# Designing a minibinder against a bacterial DUF86 domain-containing protein

Target sequence: MPPSEKDRVRLHHMMDACRKALFFASDKTREDLENDELLALALVRLLEVIGEASKGTSEELRARCPMIKWRALAGTRDRLIHGYFDVDLDIVWKIVSVDLPQLADALADVLKQ

Starting binder sequence: SLADAKITNEVKVEALQAIIARLKGSRAYIRGEMVDNRESADSSDERQRELQRFEAEANRKIAHAKRLLAILKRKLAAVRAAIPGQ

Backbone model:
């Protein structure tokens, strides 16, 4: 069953942000996040966009796509930011380097319907 | 390329604008906490000083982000001017 039109809009927002984050990180290392403030800020923003878009998806879609970690995506801001201002760059790097390639593959499969 | 530079700088400008908005929200929350603490029956001078330090940090981070944003906006304008038909 293909996703609803509202769900497709959210899925495309997630995929666009995901692809941009992967592009920004494609030749970077964990150390680059500490040495390039604008890179780190752009990645954090893109991860927040993914998380916010995921909240707008329907329960029906989320139930059909259990391989996507919907609760983790929805909680992205809380995982990345501690206190008022502290960004956890280890978590940012882990998400971008490990989780996002898997998410991009999953999103592509869902959007093919 | 100039097209790639344009897109990259546009994303960074958007990220800085979003960060400034978030920092202002954090600052507003901190200021609310400062008012609540001053008016609380269990008011704490130590808590007030801690909140004042967080507010000062928010102000510093906002000012820094605004300076970066101004620089990036100038770079973006120059990139756009260099692209034919922009």

Every structure and binding outcome described here is a computer prediction, not a measurement.

## Around the target's Tyr84, Phe85, Phe24 and Leu38

Round 1. Is phenylalanine in place of the binder's Ala58 predicted to make a better binder?

Result: No, a worse one. Ala58, in the binder's second helix, rests against Phe85 in a target loop. With phenylalanine there, no reliable bound arrangement emerges, perhaps because a ring cannot fit where a methyl group does. The starting design stays.

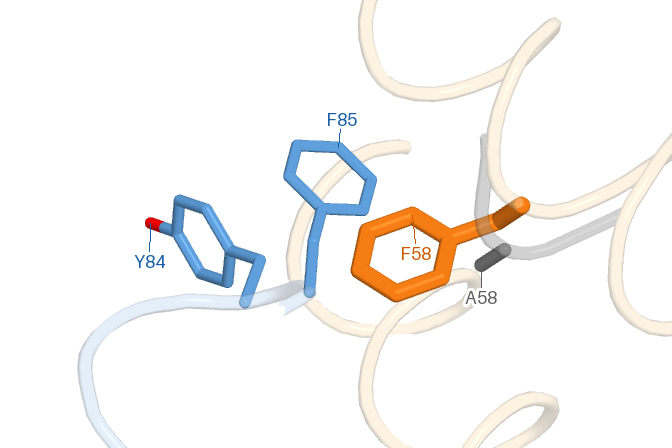
Phenylalanine in place of Ala58 near target Tyr84 and Phe85, with the old side chain gray, the new one orange and target residues blue. Throughout, dashed lines are the polar contacts of just the one model drawn; the text counts only contacts that most of the models share.

Round 2. Are tyrosine in place of the binder's Val11 and leucine in place of its Lys61 predicted to strengthen or weaken binding?

Result: They are predicted to weaken it. Val11, in the first helix, touches target Phe24, while Lys61, in the second, lies against target Phe85. The variant cannot be placed on the target with confidence, and either the added bulk or the lost charge could be responsible.

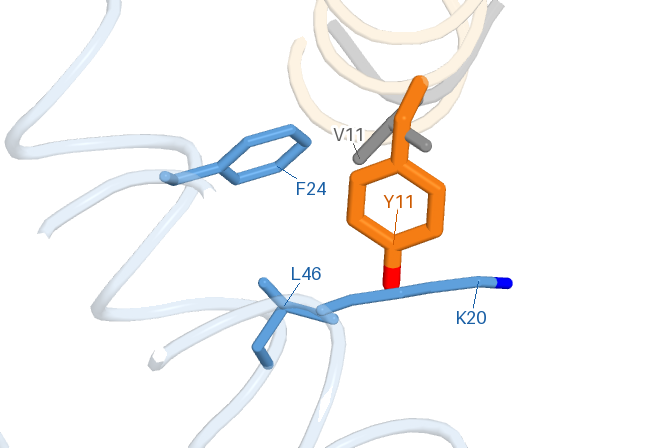
Tyrosine in place of Val11, with target Lys20, Phe24 and Leu46.

Round 3. Would tryptophan in place of the binder's Leu16, with phenylalanine in place of Ala58, make predicted binding worse or better?

Result: Worse. Leu16, in the first helix, meets target Leu38, and Ala58 meets target Phe85. Enlarging both leaves the binder's position uncertain. Since Phe58 is already unfavorable alone, this says little about the tryptophan.

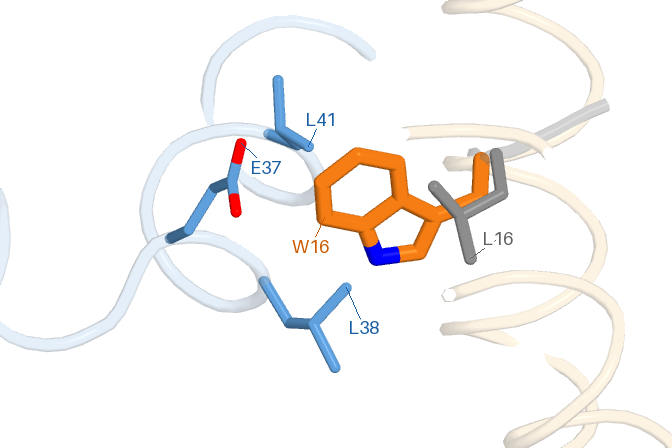
Tryptophan in place of Leu16, overlaid on the earlier design's pose beside target Glu37, Leu38 and Leu41.

Round 4. What is the predicted effect on binding of glutamine in place of the binder's Glu57?

Result: Neutral. Both side chains reach from the second helix to lie against target Phe85. They are similar in shape, so the negative charge seems to matter little here. The starting design remains the best design so far.

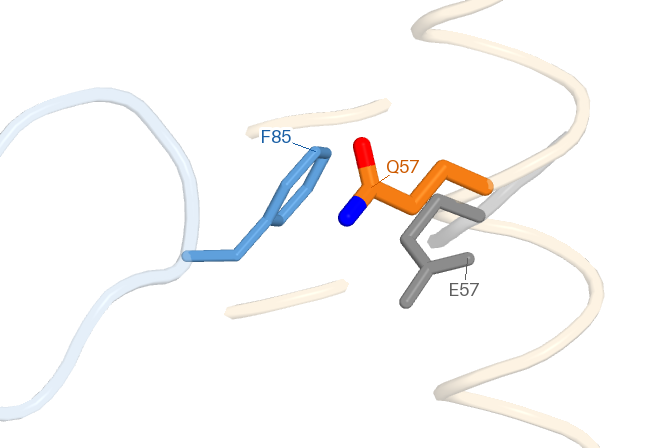
Glutamine in place of Glu57, beside target Phe85.

Round 5. Do you think tryptophan in place of the binder's Phe54 and tyrosine in place of His64 push predicted affinity up or down?

Result: Down. On the second helix, Phe54 leans on target Tyr84 and His64 makes a hydrogen bond to target Glu37. Larger rings may disturb either contact, but the variant gives no dependable complex in which to check.

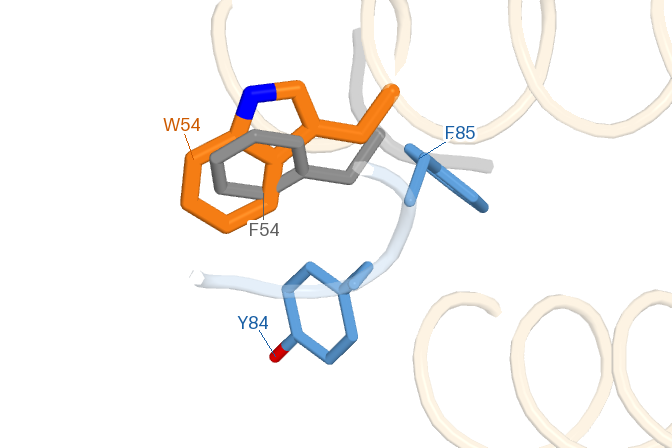
Tryptophan in place of Phe54, with target Tyr84 and Phe85.

Round 6. Is phenylalanine in place of the binder's Leu16 expected to make a better binder?

Result: No, a worse one. Leucine sits against target Leu38, whereas the phenylalanine variant finds no convincing placement. Both side chains are hydrophobic, which suggests that size or shape is the difficulty.

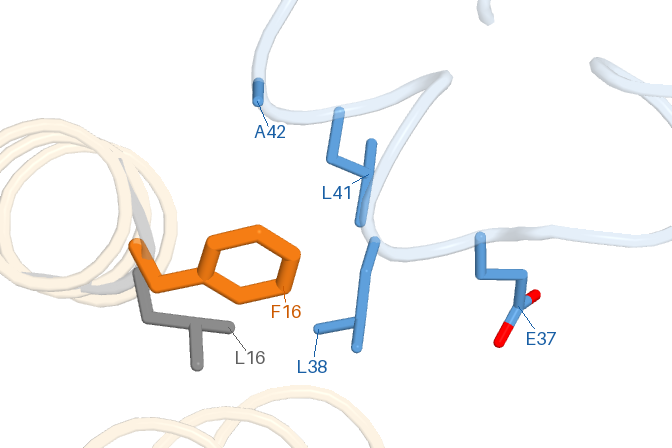
Phenylalanine in place of Leu16, among target Glu37, Leu38, Leu41 and Ala42.

## The target helix from Glu37 to Arg45, and the sites beside it

Round 7. Are glutamine in place of the binder's Lys12 and aspartate in place of Glu14 predicted to strengthen or weaken binding?

Result: They are predicted to strengthen it greatly. Both lie in the first helix. Gln12 touches target Leu38 as lysine did. Glu14 had no stable partner on the target, but Asp14 nestles against target Arg45 and forms a salt bridge with it.

Elsewhere, binder Ile7, Val11 and Ala15 gain contacts with target Lys20, Ala42 and Leu41, respectively, while binder Leu16 leaves target Leu38. The shorter acid may hold its charge where the arginine can meet it, though the two mutations' contributions cannot be separated. Both are carried forward.

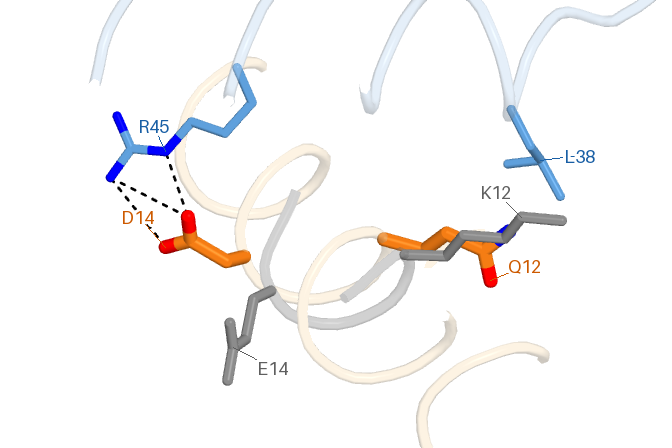
Glutamine in place of Lys12 and aspartate in place of Glu14, with target Leu38 and Arg45.

Round 8. Would isoleucine in place of the binder's Leu68 make modelled binding worse or better?

Result: Far worse. Either residue at this second-helix position only grazes target Glu37 and Leu38, although binder His64 stops packing against target Glu37 in the variant. Isoleucine branches closer to the backbone and may unsettle the helix, but the contacts do not explain so large a drop. Leu68 stays.

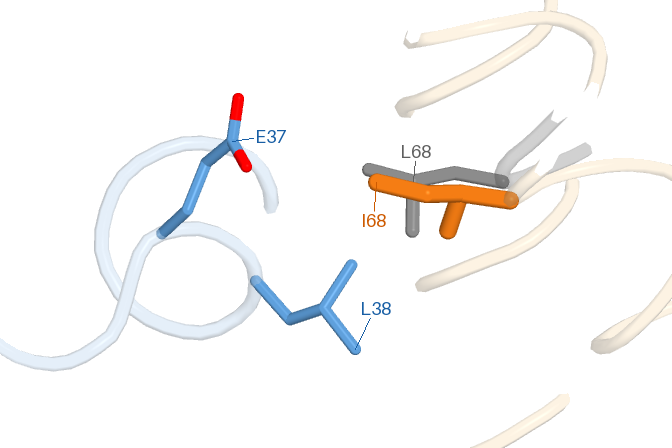
Isoleucine in place of Leu68, near target Glu37 and Leu38.

Round 9. What is the predicted effect on binding of tryptophan in place of the binder's Ile7, with glutamate in place of Asp14?

Result: Strongly negative. Ile7, in the first helix, touches target Lys20, and tryptophan spreads onto target Phe23 and Phe24 as well. However, Glu14 loses the packing and salt bridge with target Arg45, and binder Gln12 parts from target Leu38. The missing salt bridge is a plausible cause, though tryptophan may share the blame. Neither is kept.

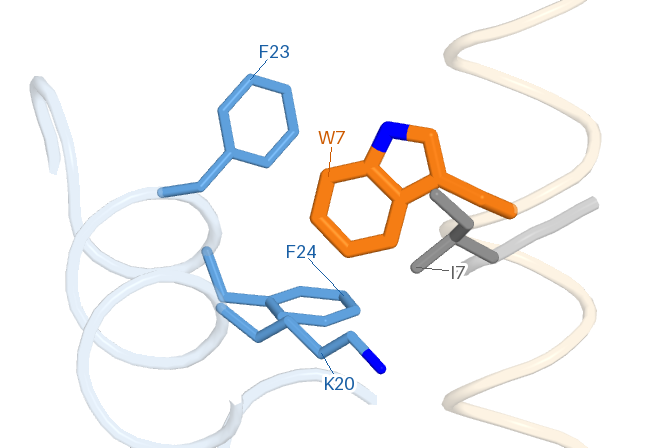
Tryptophan in place of Ile7, with target Lys20, Phe23 and Phe24.

Round 10. In your view, does glutamine in place of the binder's Arg47 push computed affinity up or down?

Result: Neither direction, it seems. Arg47, in the second helix, merely brushes target Tyr84, and glutamine makes no lasting contact with the target. There is apparently little to lose here, and the best design so far is unchanged.

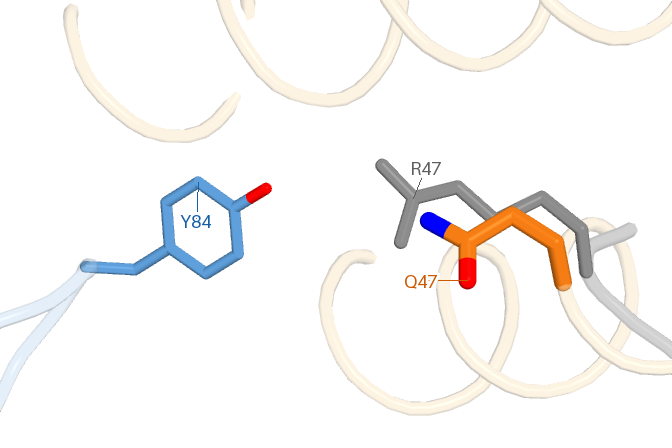
Glutamine in place of Arg47, with target Tyr84.

Round 11. Are tyrosine in place of the binder's Asp14 and threonine in place of Ala58 predicted to make a better binder?

Result: No, a much worse one, with no trustworthy bound structure. Tyrosine lacks the charge that pairs Asp14 with target Arg45, and threonine adds a polar branch where Ala58 meets target Phe85. Either could account for the decline.

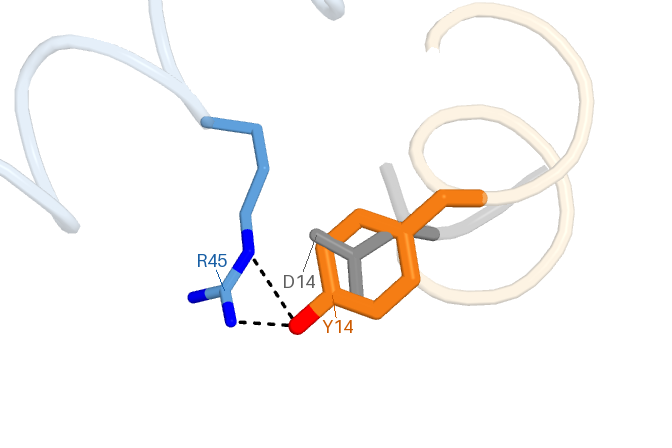
Tyrosine in place of Asp14, with target Arg45.

Round 12. Is valine in place of the binder's Leu72 predicted to strengthen or weaken binding?

Result: It is predicted to strengthen it. Both residues reach target Leu38 from the second helix, so the contacts alone do not explain the gain. A smaller hydrophobic side chain may let the surfaces settle together more comfortably. Val72 joins the best design so far.

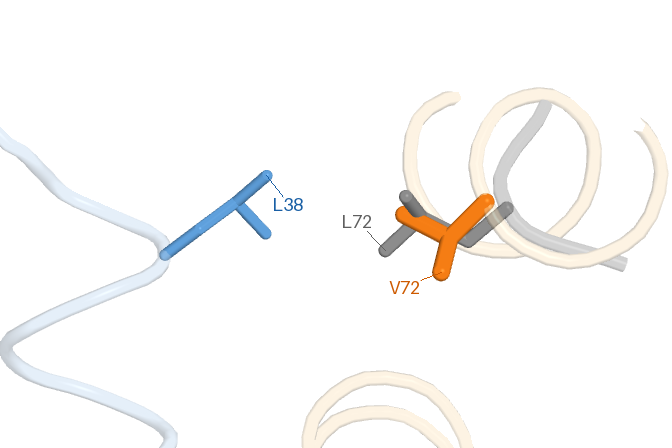
Valine in place of Leu72, beside target Leu38.

Round 13. Would tyrosine in place of the binder's Ile19 make predicted binding worse or better?

Result: Better. Tyrosine keeps this first-helix position against target Leu41. Binder Leu16 regains target Leu38 and binder Ser26 settles against target Tyr84, although binder His64 loses its packing with target Glu37. The broad ring may cover the leucine better and adjust how the helix sits. Tyr19 is carried forward.

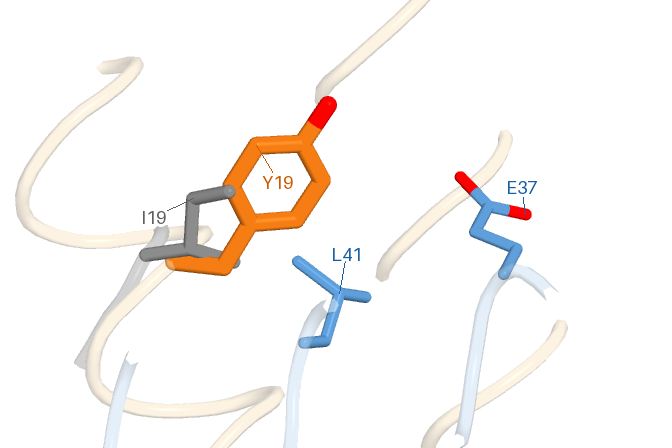
Tyrosine in place of Ile19, with target Glu37 and Leu41.

Round 14. What is the expected effect on binding of tryptophan in place of the binder's Tyr19?

Result: Neutral. Tryptophan retains target Leu41 and also reaches target Glu37. Binder His64 again packs against that glutamate, and binder Arg22 gains a salt bridge to target Glu48. These additions bring no clear benefit, suggesting that either aromatic side chain serves the position. Tyr19 stays.

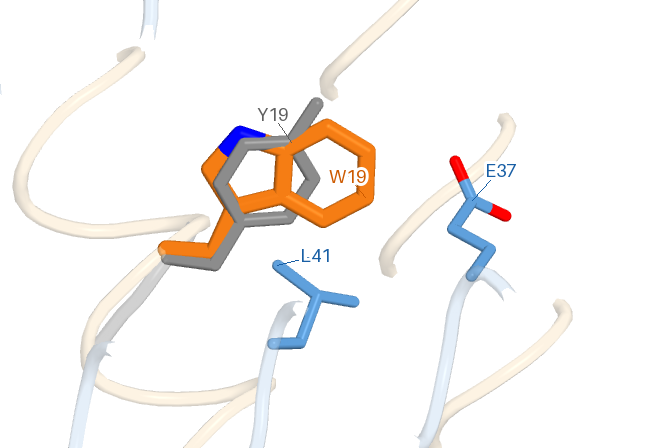
Tryptophan in place of Tyr19, with target Glu37 and Leu41.

Round 15. Would you say tryptophan in place of the binder's Leu16, now on its own, pushes predicted affinity up or down?

Result: Down. Leucine touches target Leu38, while tryptophan also covers target Glu37 and Leu41, and binder Gln12 gains a hydrogen bond to the backbone of target Leu38. As with phenylalanine earlier, a ring here may crowd the interface, so wider contact need not mean a better fit. Leu16 is retained.

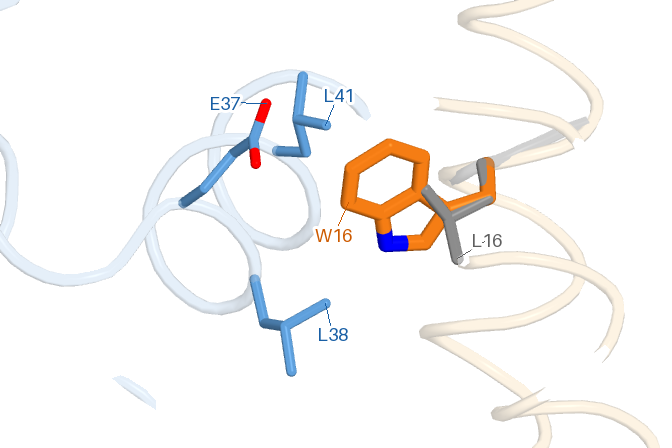
Tryptophan in place of Leu16, with target Glu37, Leu38 and Leu41.

## Along the binder's first helix

Round 16. Are phenylalanine in place of the binder's Val11 and serine in place of Ile30 expected to make a better binder?

Result: No, a far worse one. Phe11 keeps valine's contacts with target Phe24, Ala42 and Leu46 and adds Arg45, while Ser30 gives up isoleucine's hold on target Tyr84. Binder Ile7, Asp14 and Ala15 lose their packing with target Lys20, Arg45 and Leu41, respectively. The ring may wedge the helices apart, but the loss of a hydrophobic side chain at position 30 could matter too.

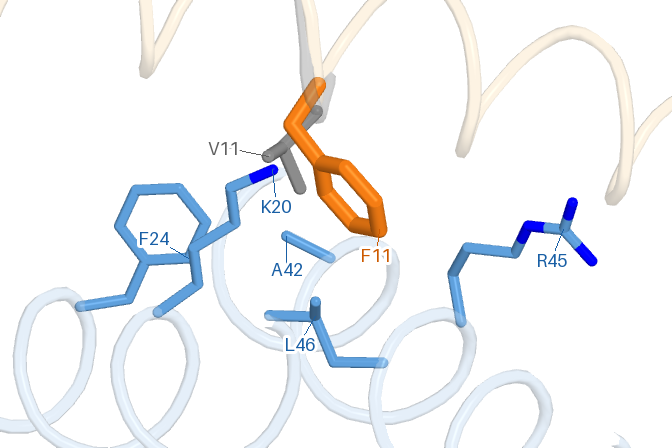
Phenylalanine in place of Val11, among target Lys20, Phe24, Ala42, Arg45 and Leu46.

Round 17. Are phenylalanine in place of the binder's Leu16 and glutamine in place of Lys61 predicted to strengthen or weaken binding?

Result: They are predicted to weaken it sharply. Phe16 keeps target Leu38 and adds Leu41, and Gln61 stays against target Phe85. Yet binder Ala15 loses target Leu41, and target Tyr84 loses both its packing with binder Ser26 and its hydrogen bond with binder Glu33. This fits crowding at position 16, without ruling out a cost from Gln61.

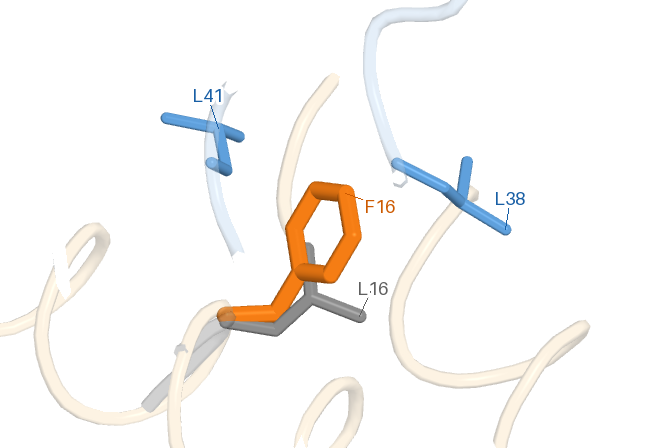
Phenylalanine in place of Leu16, with target Leu38 and Leu41.

Round 18. Would phenylalanine in place of the binder's Ser26 make computed binding worse or better?

Result: Worse. Serine tucks against target Tyr84 and hydrogen bonds to its backbone. Phenylalanine touches target Tyr84 and Phe85 but has no hydroxyl for that bond. Binder Ile30, Glu33 and Phe54 all lose their contacts with the tyrosine, so the ring appears to disrupt the cradle around it. Ser26 stays.

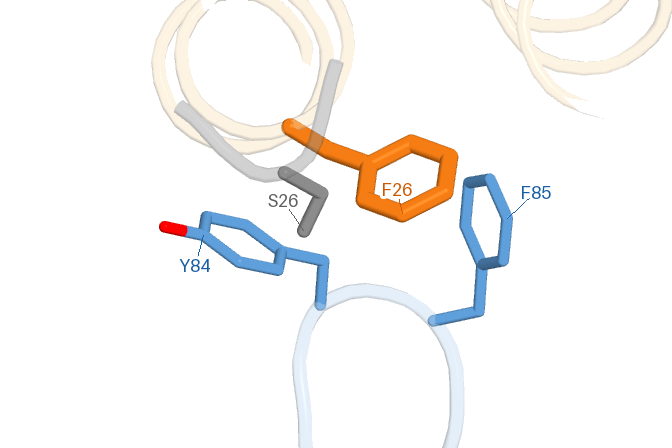
Phenylalanine in place of Ser26, beside target Tyr84 and Phe85.

Round 19. What is the predicted effect on binding of arginine in place of the binder's Asp4?

Result: Neutral. Both residues rest against target Phe23, near the beginning of the binder's first helix. This contact seems indifferent to the sign of the charge, and Asp4 is kept.

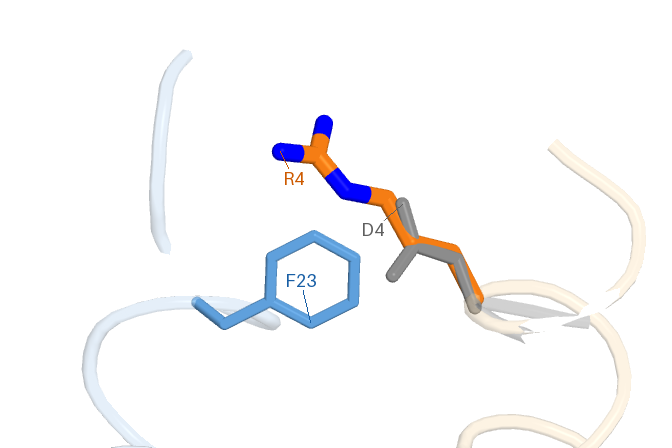
Arginine in place of Asp4, beside target Phe23.

## The whole interface

The best design overall comes from round 13, and is predicted to bind far better than the start. It carries glutamine in place of Lys12, aspartate in place of Glu14, tyrosine in place of Ile19 and valine in place of Leu72.

Final binder sequence: SLADAKITNEVQVDALQAYIARLKGSRAYIRGEMVDNRESADSSDERQRELQRFEAEANRKIAHAKRLLAIVKRKLAAVRAAIPGQ

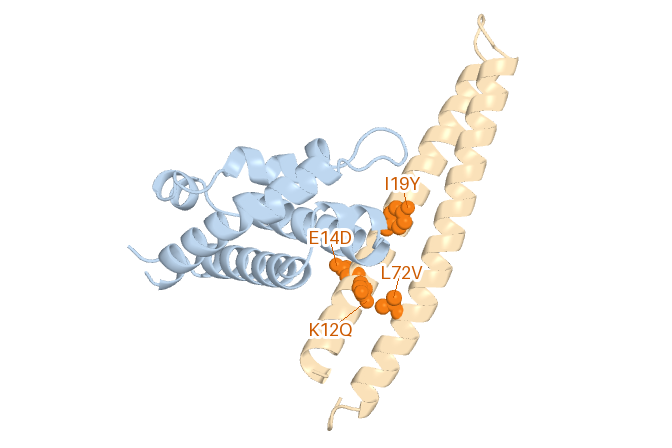
The final complex, with the target pale blue, the binder pale orange and side chains that differ from the start as orange spheres.

Against the target's helices, the predictions favor closely fitted hydrophobic side chains on the binder: a compact valine at 11 by target Phe24, Ala42 and Leu46, leucine at 16 and valine at 72 by target Leu38, and tyrosine or tryptophan at 19 by target Leu41. They also favor aspartate at 14, paired with target Arg45, although its benefit is seen only in combination with binder Gln12.

At the target's loop, the favored design surrounds Tyr84 with the binder's small, hydrogen-bonding Ser26, along with Tyr29, Ile30, Glu33 and Phe54, and offers target Phe85 a small alanine at binder position 58.

The predictions argue against rings at binder positions 16, 26 and 58, and against isoleucine at 68 despite its marginal contact. Rings at 11 and replacements for Asp14 also look unfavorable, though that evidence comes from paired mutations. The charge changes tried at 4, 47 and 57 make little predicted difference.